The target is an HTH merR-type domain-containing protein from Candidatus Cloacimonadota.

Target sequence: MKDIDDDTPLFTISVVSRILGVHTQTLRIYDREGLVCPTRTPTNRRLYSEKDIKRLKYVCYLVHEKGVNLSGAKIILEMVDSMQKQKGDKDEDK

Starting antibody Fv, numbered sequentially along each chain: VH: EVQLVESGGGLVQPGGSLRLSCAASGFLSRESYIHWVRQAPGKGLEWIGEIYIDDEETNVHEKFKDRFTISVDKAKNSAYLQMNSLRAEDTAVYYCTRFDGSSYDNFGMDVWGQGTLVTVSS VL: DIQLTQSPSSLSASVGDRVTITCRASESVLEIGHSNLQWYQQKPGKAPKLLIYAASKLQSGVPSRFSGSGSGTDFTLTISSLQPEDFATYYCQQAKVPSTFGQGTKLEIK

Predicted structure:
Amino acid sequence: MKDIDDDTPLFTISVVSRILGVHTQTLRIYDREGLVCPTRTPTNRRLYSEKDIKRLKYVCYLVHEKGVNLSGAKIILEMVDSMQKQKGDKDEDK
Amino acid sequence: EVQLVESGGGLVQPGGSLRLSCAASGFLSRESYIHWVRQAPGKGLEWIGEIYIDDEETNVHEKFKDRFTISVDKAKNSAYLQMNSLRAEDTAVYYCTRFDGSSYDNFGMDVWGQGTLVTVSS
Amino acid sequence: DIQLTQSPSSLSASVGDRVTITCRASESVLEIGHSNLQWYQQKPGKAPKLLIYAASKLQSGVPSRFSGSGSGTDFTLTISSLQPEDFATYYCQQAKVPSTFGQGTKLEIK
């Protein structure tokens, strides 16, 4: 089932907080630190896409299950992003 | 340095409404949250909900979501708890508290008001 | 909702005693590499006062006889040498959404 573009900002911070089981402040810290930066509404509220939630799940995995601190998680995300670019953009979906 | 003062408590009949105010004095960062917590006579503490000052995003416990609303007036440096359809079990002391969102590891409520009593009885 | 169960519900102790209070969470309270577990003191007629945050970190202005320990789901508040002013009810609290409090532990000084 192909849905709305997973870049579409759909979810409020409170909804994402409930999905991930983390406090909204944790999500705001992730934005401030540049780990996952959602779109802002005209009233300055954060709206998350499905792609953002997927990335947040990975951050939560690194922090909670692997014990990585925020600096380490940021480096890992940058490395993963670099590896995706080096593959030459062969992935048409995801 | 930040102080919180609740007001607006009192006696109200079942089914009635009441608006509590939480006035902050001193500097209240836009990265702060204001929480509402209540305590029924002789009972423990119960979290109601929170509001993030900067963007006014709220989170209210499902138990209260259809009856209670949290808001803030940044110009007056004040937060509010609107309570509707009040019941006898809502009788409690209501506290507002501050969580300083600038900390990465302190999620504690470090400033509390003195509380305001709400009594719901016929 | 994460339930917090404190033990004991009440206790009596003498000045100078070492007191421990436990808090058990129904699921992990880990957040950003620390346990999101706080301890509060409440004296009769007063608002709660934050003592410990992140399970083991002492809030500014709190006497060093208070300490916290534990991780994940099992936590302890310790008062190393009980003073007369420590008569109070103590609550643990976790700040995930929704935030919850333990049922409280009443400490009576005898």

All structures and outcomes below are computed predictions, plausible but not verified by measurement.

Q: Heavy G101, in CDR-H3, hydrogen-bonds through its backbone to target Q25 and R32. How does heavy G101N compare with the starting design?

A: Predicted binding is reduced, so the glycine stays. The model cannot place this antibody reliably on the target, leaving no new contacts to interpret. The loop may need glycine's small size or flexibility to bring its backbone so close.

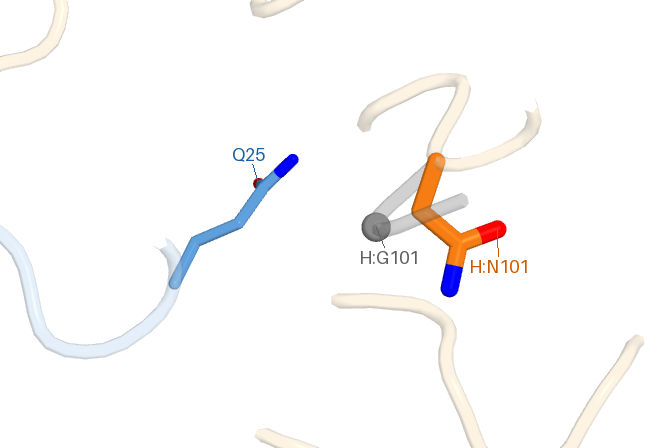
Heavy G101N near target Q25, with the old residue in gray, the new one in orange and the target in blue. In every panel, a dashed line is a polar contact in that particular model; only those that persist from model to model count as bonds in the text.

Q: Heavy F99 in CDR-H3 rests against target Q25, while light A95 in CDR-L3 grazes target H23. What do heavy F99Q and light A95G do together?

A: The pair is computed to be favorable and is carried forward in the best design so far. Heavy Q99 hydrogen-bonds to target Q25, as do the backbones of heavy S103 and N106, and the light G95 backbone bonds to target H23. Heavy E57 switches its salt bridge from target R45 to R28, and light E31 loses its bond to target T26. Polar partners plausibly suit the target Q25 amide better than a phenyl ring does, but this design cannot divide the credit.

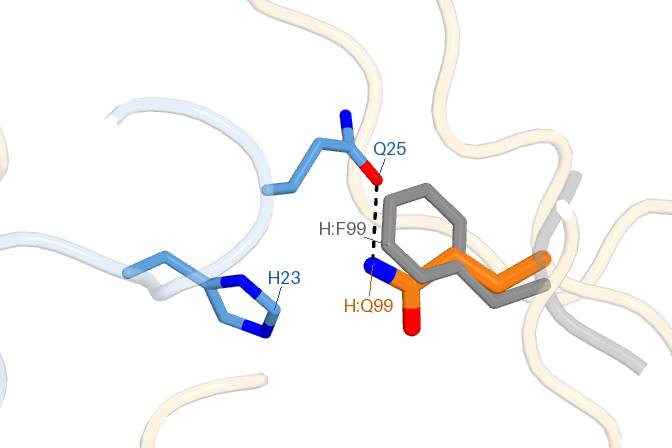
Heavy F99Q with target H23 and Q25.

Q: Heavy N59 in CDR-H2 brushes target S14, and the backbone of heavy S103 in CDR-H3 bonds to target Q25. What follows from heavy N59L with S103H?

A: Predicted binding is essentially unchanged, and neither mutation is kept. Heavy L59 has no lasting contact with the target, while heavy H103 retains the bond to target Q25, presumably because a backbone bond does not require serine.

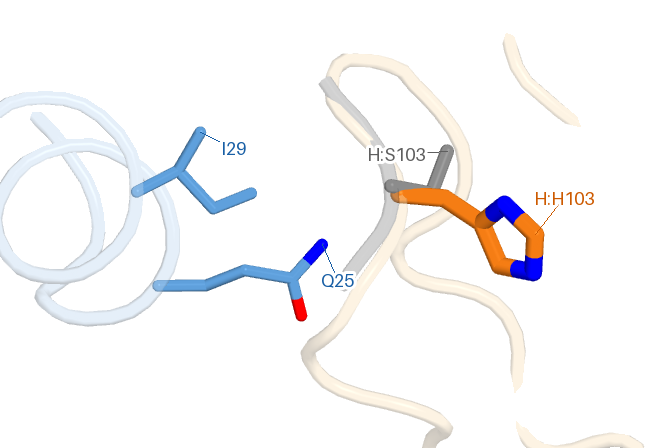
Heavy S103H with target Q25 and I29.

Q: Heavy R30 lies in CDR-H1 without consistently touching the target. How does heavy R30S fare?

A: It is predicted to be neutral and is not adopted. The serine does not engage the target either, so the size and charge of this side chain probably matter little.

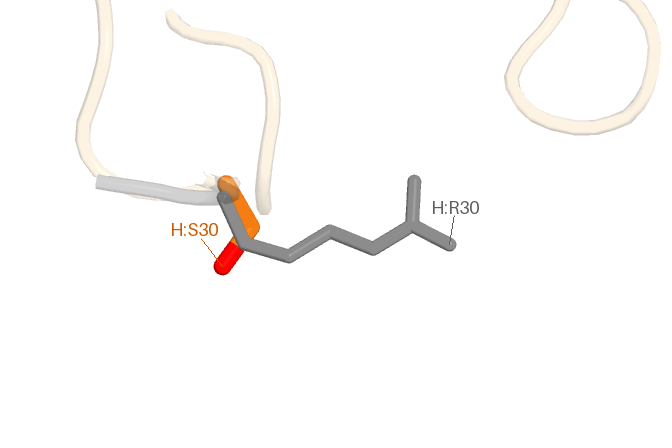
Heavy R30S, with no target residue near enough to draw.

Q: Heavy D55 in CDR-H2 forms a salt bridge with target R28 and lies against target R45, to which its backbone also bonds. Heavy Y104 in CDR-H3 covers target I29 and L70. What happens with heavy D55P and Y104A?

A: The pair is predicted to be tolerated, and the best design so far stands. Heavy P55 still leans on target R45 but loses the salt bridge and backbone bond, and heavy A104 only just reaches target I29. Hydrogen bonds gained elsewhere, including heavy E50 to target H23 and light E31 to target T26, may offset the losses.

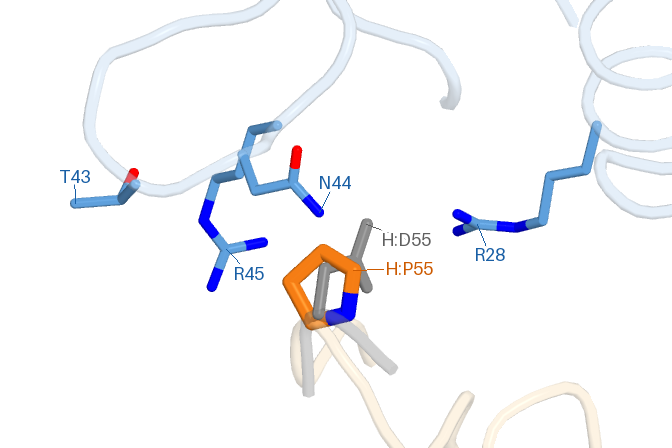
Heavy D55P with target R28, T43, N44 and R45.

Q: Heavy Y33 in CDR-H1 sits against target H23 and Q25, and hydrogen-bonds to target T24, R28 and the Q25 backbone. What is the effect of heavy Y33W?

A: This design underperforms in silico, so the tyrosine stays. Heavy W33 offers a hydrogen bond to target Q25 in place of that whole network. In CDR-H2, heavy D55 lets go of target R45 and heavy E57 loses its bond to target S14. The larger indole, which has no hydroxyl, probably cannot reproduce tyrosine's combination of fit and hydrogen bonding.

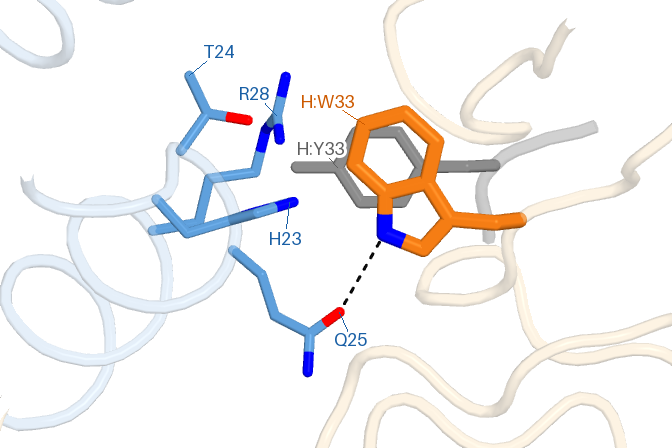
Heavy Y33W with target H23, T24, Q25 and R28.

Q: Heavy S103 meets target Q25 through a backbone hydrogen bond. What does a negative charge, heavy S103D, do here?

A: The mutation is predicted to be neutral and is left behind. Heavy D103 makes the same bond, as histidine did, which suggests that the main chain does the work at this position.

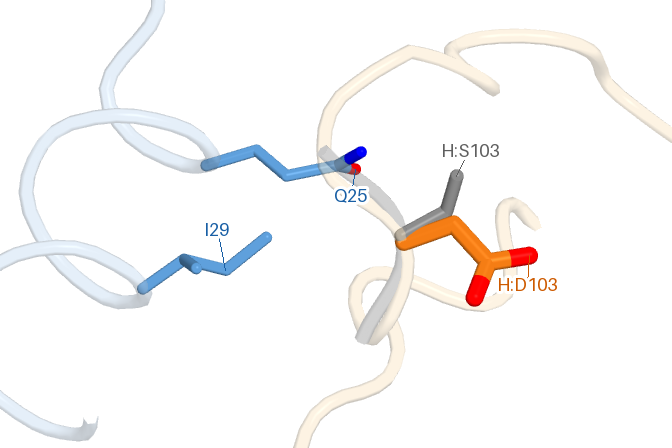
Heavy S103D with target Q25 and I29.

Q: The ring of heavy Y104 lies on the hydrophobic target residues I29 and L70. How does heavy Y104E compare?

A: Predicted binding is about the same, and the tyrosine is retained. Heavy E104 touches both residues too, perhaps through the methylene groups below its carboxylate. Together with the alanine design, this suggests that the patch does not demand an aromatic ring.

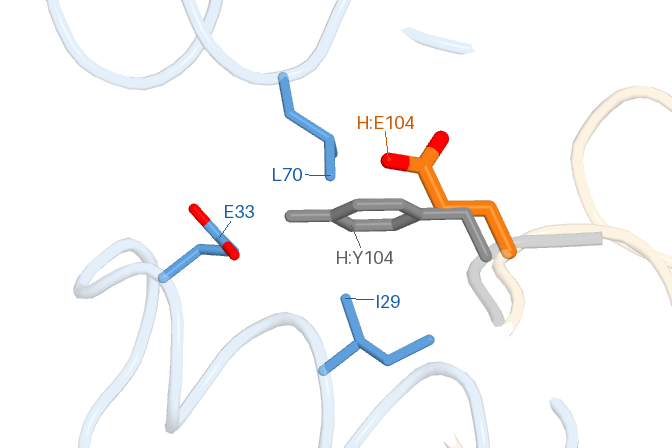
Heavy Y104E with target I29, E33 and L70.

Q: Heavy Y52 in CDR-H2 lies against target R28, and heavy Y104 against target I29 and L70. What comes of heavy Y52W with Y104V?

A: The design performs on a par with the best design so far in silico and does not replace it. Heavy W52 stays against target R28, plausibly because either aromatic ring can accommodate an arginine. Heavy V104 contacts only target I29, and heavy E57 loses its salt bridge to target R28, without evident net cost.

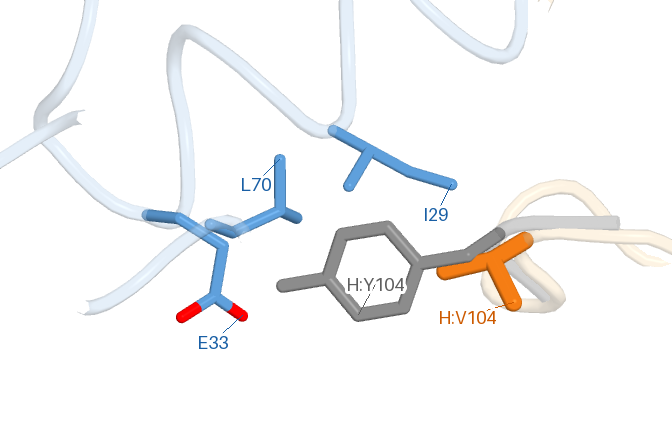
Heavy Y104V with target I29, E33 and L70.

Q: Light I32 in CDR-L1 nestles among target V22, Y30, C60 and V63. What does light I32W do in this largely hydrophobic spot?

A: It is predicted to be tolerated, with no clear gain, and is not kept. Light W32 contacts target L20, V22, Y30, L56 and C60 and hydrogen-bonds to the target L20 backbone. Meanwhile, light K96 loses its bond to target G21 and heavy E31 its packing against target R32. The site seems to have room for a large ring, though these losses may cancel what it adds.

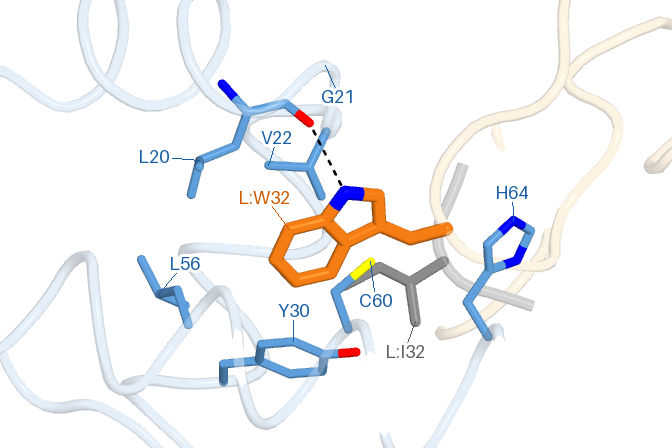
Light I32W with target L20, V22, Y30, L56, C60 and their neighbors.

Q: Heavy F107 in CDR-H3 presses against target H23 and Q25, and light K96 in CDR-L3 hydrogen-bonds to the backbone of target G21. How do heavy F107H and light K96T fare together?

A: They are predicted to be severely damaging, and both are dropped. Heavy H107 still contacts target H23 and Q25, whereas light T96 loses the bond and merely skims target H23. Light E31 and I32 also slip off target V22 and Y30, respectively. Similar light-chain losses accompanied heavy Y104E without a penalty, so the contacts do not explain the size of the drop, and neither mutation can be blamed alone.

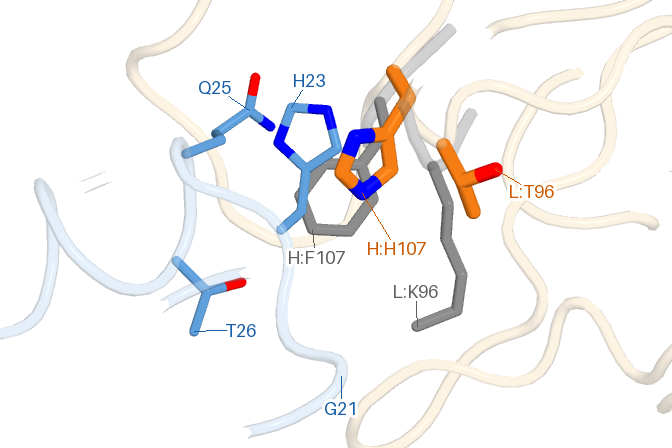
Heavy F107H and light K96T with target G21, H23, Q25 and T26.

Q: What happens when heavy F107, lying against target H23 and Q25, is changed on its own by heavy F107L?

A: Predicted binding is greatly reduced, and the phenylalanine remains. Heavy L107 makes only glancing contact with those residues, and CDR-L3 loses the bonds from light G95 to target H23 and from light K96 to target G21. Hydrophobicity alone appears insufficient: a flat ring probably supports this part of the interface in a way that branched leucine cannot.

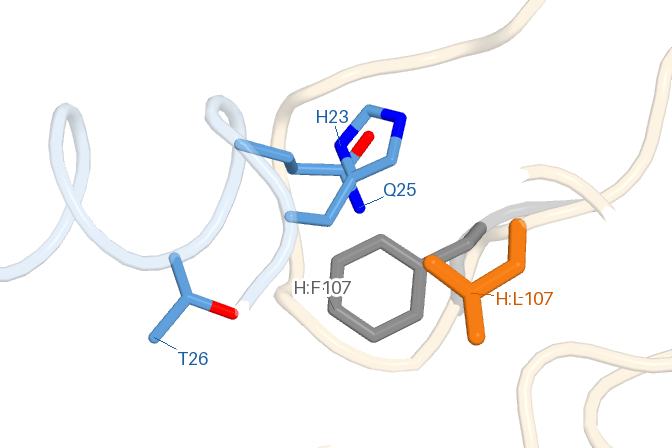
Heavy F107L with target H23, Q25 and T26.

Q: In the best design so far, the backbone of heavy G101 bonds to target Q25. What is the result of heavy G101H?

A: The mutation is computed to be strongly unfavorable and is discarded. As with asparagine, no dependable bound arrangement emerges. Both results fit the idea that an added side chain crowds the target or distorts CDR-H3, though there are no contacts to confirm it.

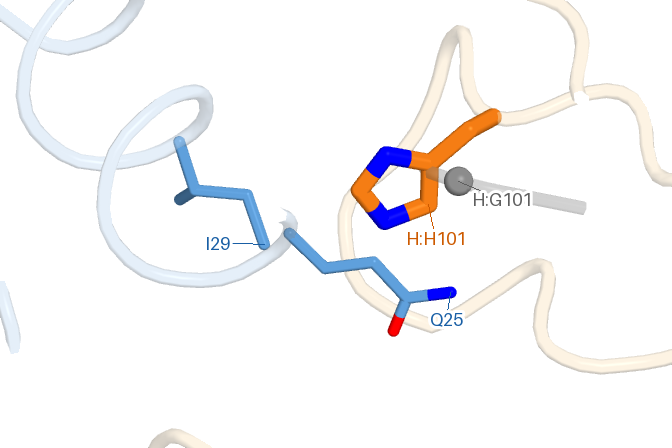
Heavy G101H with target Q25 and I29.

Q: Light P98 in CDR-L3 has no persistent contact with the target. How does light P98T fare?

A: Predicted binding is improved, making this the best design so far. Light T98 does not engage the target either, but hydrogen bonds appear from heavy E50 to target H23, light E31 to target T26, and the light G33 backbone to target H64. Others are lost, from heavy E57 to target S14 and light G95 to target H23. The effect is probably indirect: removing proline's backbone constraint may let the surrounding loops settle differently.

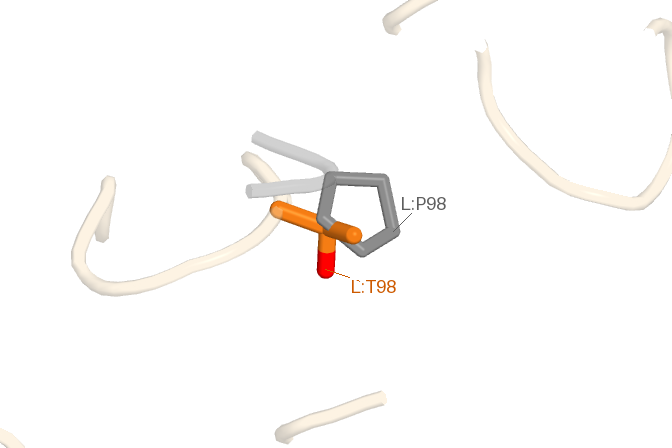
Light P98T, with no target residue within drawing range.

Q: Heavy Q99 hydrogen-bonds to target Q25. With light G95 and T98 in place, what does the reversion heavy Q99F do?

A: It is predicted to be deleterious, so the glutamine stays. Heavy F99 rests against target H23 and Q25, but its ring cannot replace the amide's hydrogen bond, and the heavy N106 backbone also loses its bond to target Q25. New CDR-H2 contacts with target I13, N44 and R45 do not make up the difference. This design isolates heavy position 99 and suggests that a bulky nonpolar ring is a poorer match for these polar surroundings.

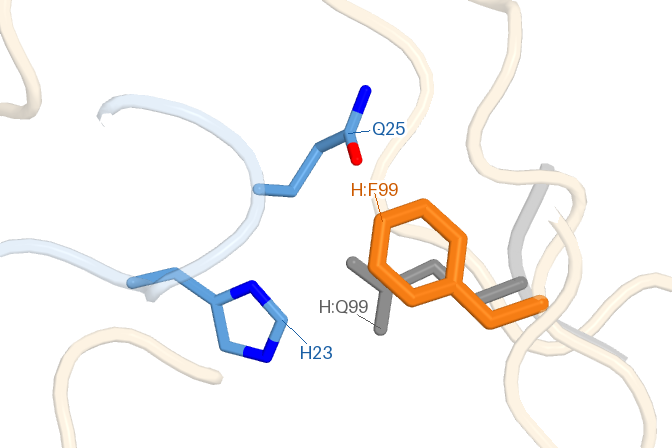
Heavy Q99F with target H23 and Q25.

Q: Heavy E31 in CDR-H1 forms a salt bridge with target R32. What follows from reversing its charge with heavy E31R?

A: The reversal is predicted to be neutral and is not carried forward. Heavy R31 lies against target R32 despite their like charges. The salt bridge may contribute little, or contact between the arginines may compensate for it.

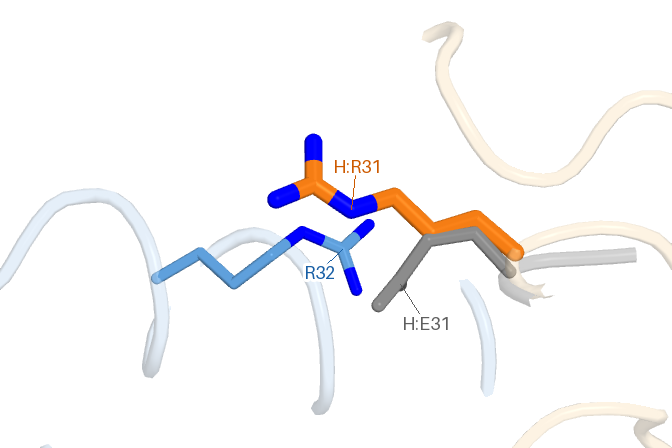
Heavy E31R with target R32.

Q: Heavy Q99 bonds to target Q25. Light E31 in CDR-L1 touches target V22 and hydrogen-bonds to target T26, the target H23 backbone and, through its own backbone, target H64. What do heavy Q99S and light E31R do together?

A: Predicted binding is roughly unchanged, and neither is adopted. Heavy S99 has no stable target partner, and light R31 only grazes target H64. CDR-H2 gains contacts with target I13, N44 and R45, but it did so with heavy Q99F too, so the contacts explain this tolerance poorly. Avoiding the phenyl ring at heavy position 99 may matter more than making glutamine's bond.

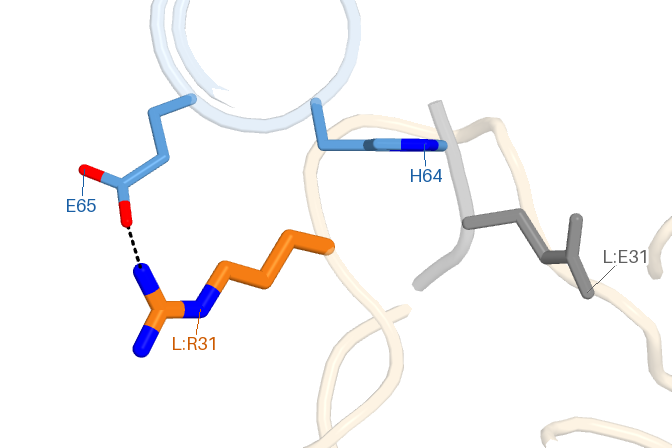
Light E31R with target H64 and E65, the old binder superimposed on the new pose.

Q: Heavy E57 in CDR-H2 now only skirts target T12, I13, S14, R28 and R45, while heavy F107 lies against target H23 and Q25. How does heavy E57D with F107H compare?

A: The pair is predicted to be tolerated, leaving the best design so far in place. Heavy D57 forms salt bridges with target R28 and R45, and heavy H107 keeps the contact with target Q25. Histidine's flat ring may be an adequate substitute, or the salt bridges may mask its cost; the paired mutations leave this open.

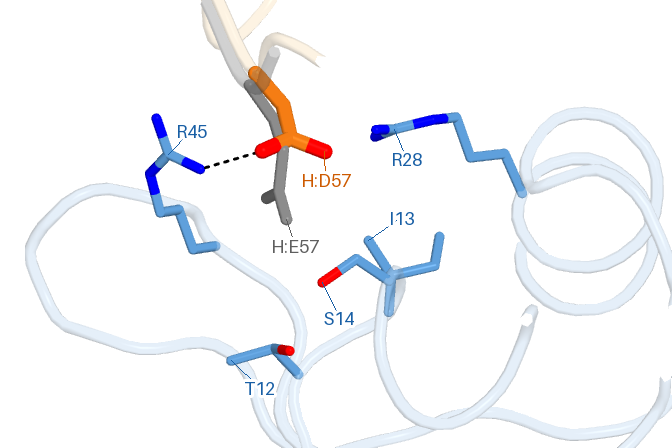
Heavy E57D with target T12, I13, S14, R28 and R45.

The best design overall carries heavy F99Q, light A95G and light P98T, and it far outperforms the starting design in silico, with a confidently modelled interface.

Final sequence: VH: EVQLVESGGGLVQPGGSLRLSCAASGFLSRESYIHWVRQAPGKGLEWIGEIYIDDEETNVHEKFKDRFTISVDKAKNSAYLQMNSLRAEDTAVYYCTRQDGSSYDNFGMDVWGQGTLVTVSS VL: DIQLTQSPSSLSASVGDRVTITCRASESVLEIGHSNLQWYQQKPGKAPKLLIYAASKLQSGVPSRFSGSGSGTDFTLTISSLQPEDFATYYCQQGKVTSTFGQGTKLEIK

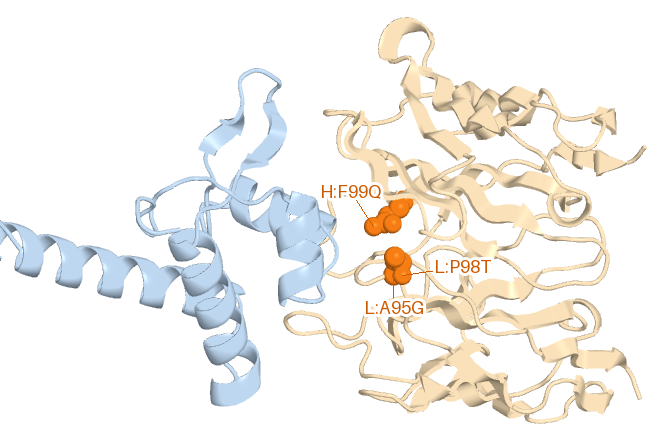
The whole final complex, with the target in pale blue, the binder in pale orange and the side chains that differ from the start as orange spheres.

The predictions favor a binder built around target H23 and Q25. That means tyrosine at heavy 33 for both packing and hydrogen bonds, a flat ring at heavy 107, with phenylalanine the best supported, and glycine at heavy 101. They prefer polar glutamine to phenylalanine at heavy 99, and threonine to proline at light 98, probably for its effect on loop shape. Light G95 and K96 are reasonable to keep, although neither position was changed alone.

Around this core, light I32 meets a hydrophobic patch, heavy Y104 covers target I29 and L70, and heavy E31, Y52 and D55 face target arginines. These positions accept substitutions in the model, as do heavy 30 and 103, but none of those tried brings a clear predicted gain. The changes to avoid are added side chains at heavy 101, tryptophan at heavy 33, phenylalanine at heavy 99, leucine at heavy 107, and heavy F107H combined with light K96T.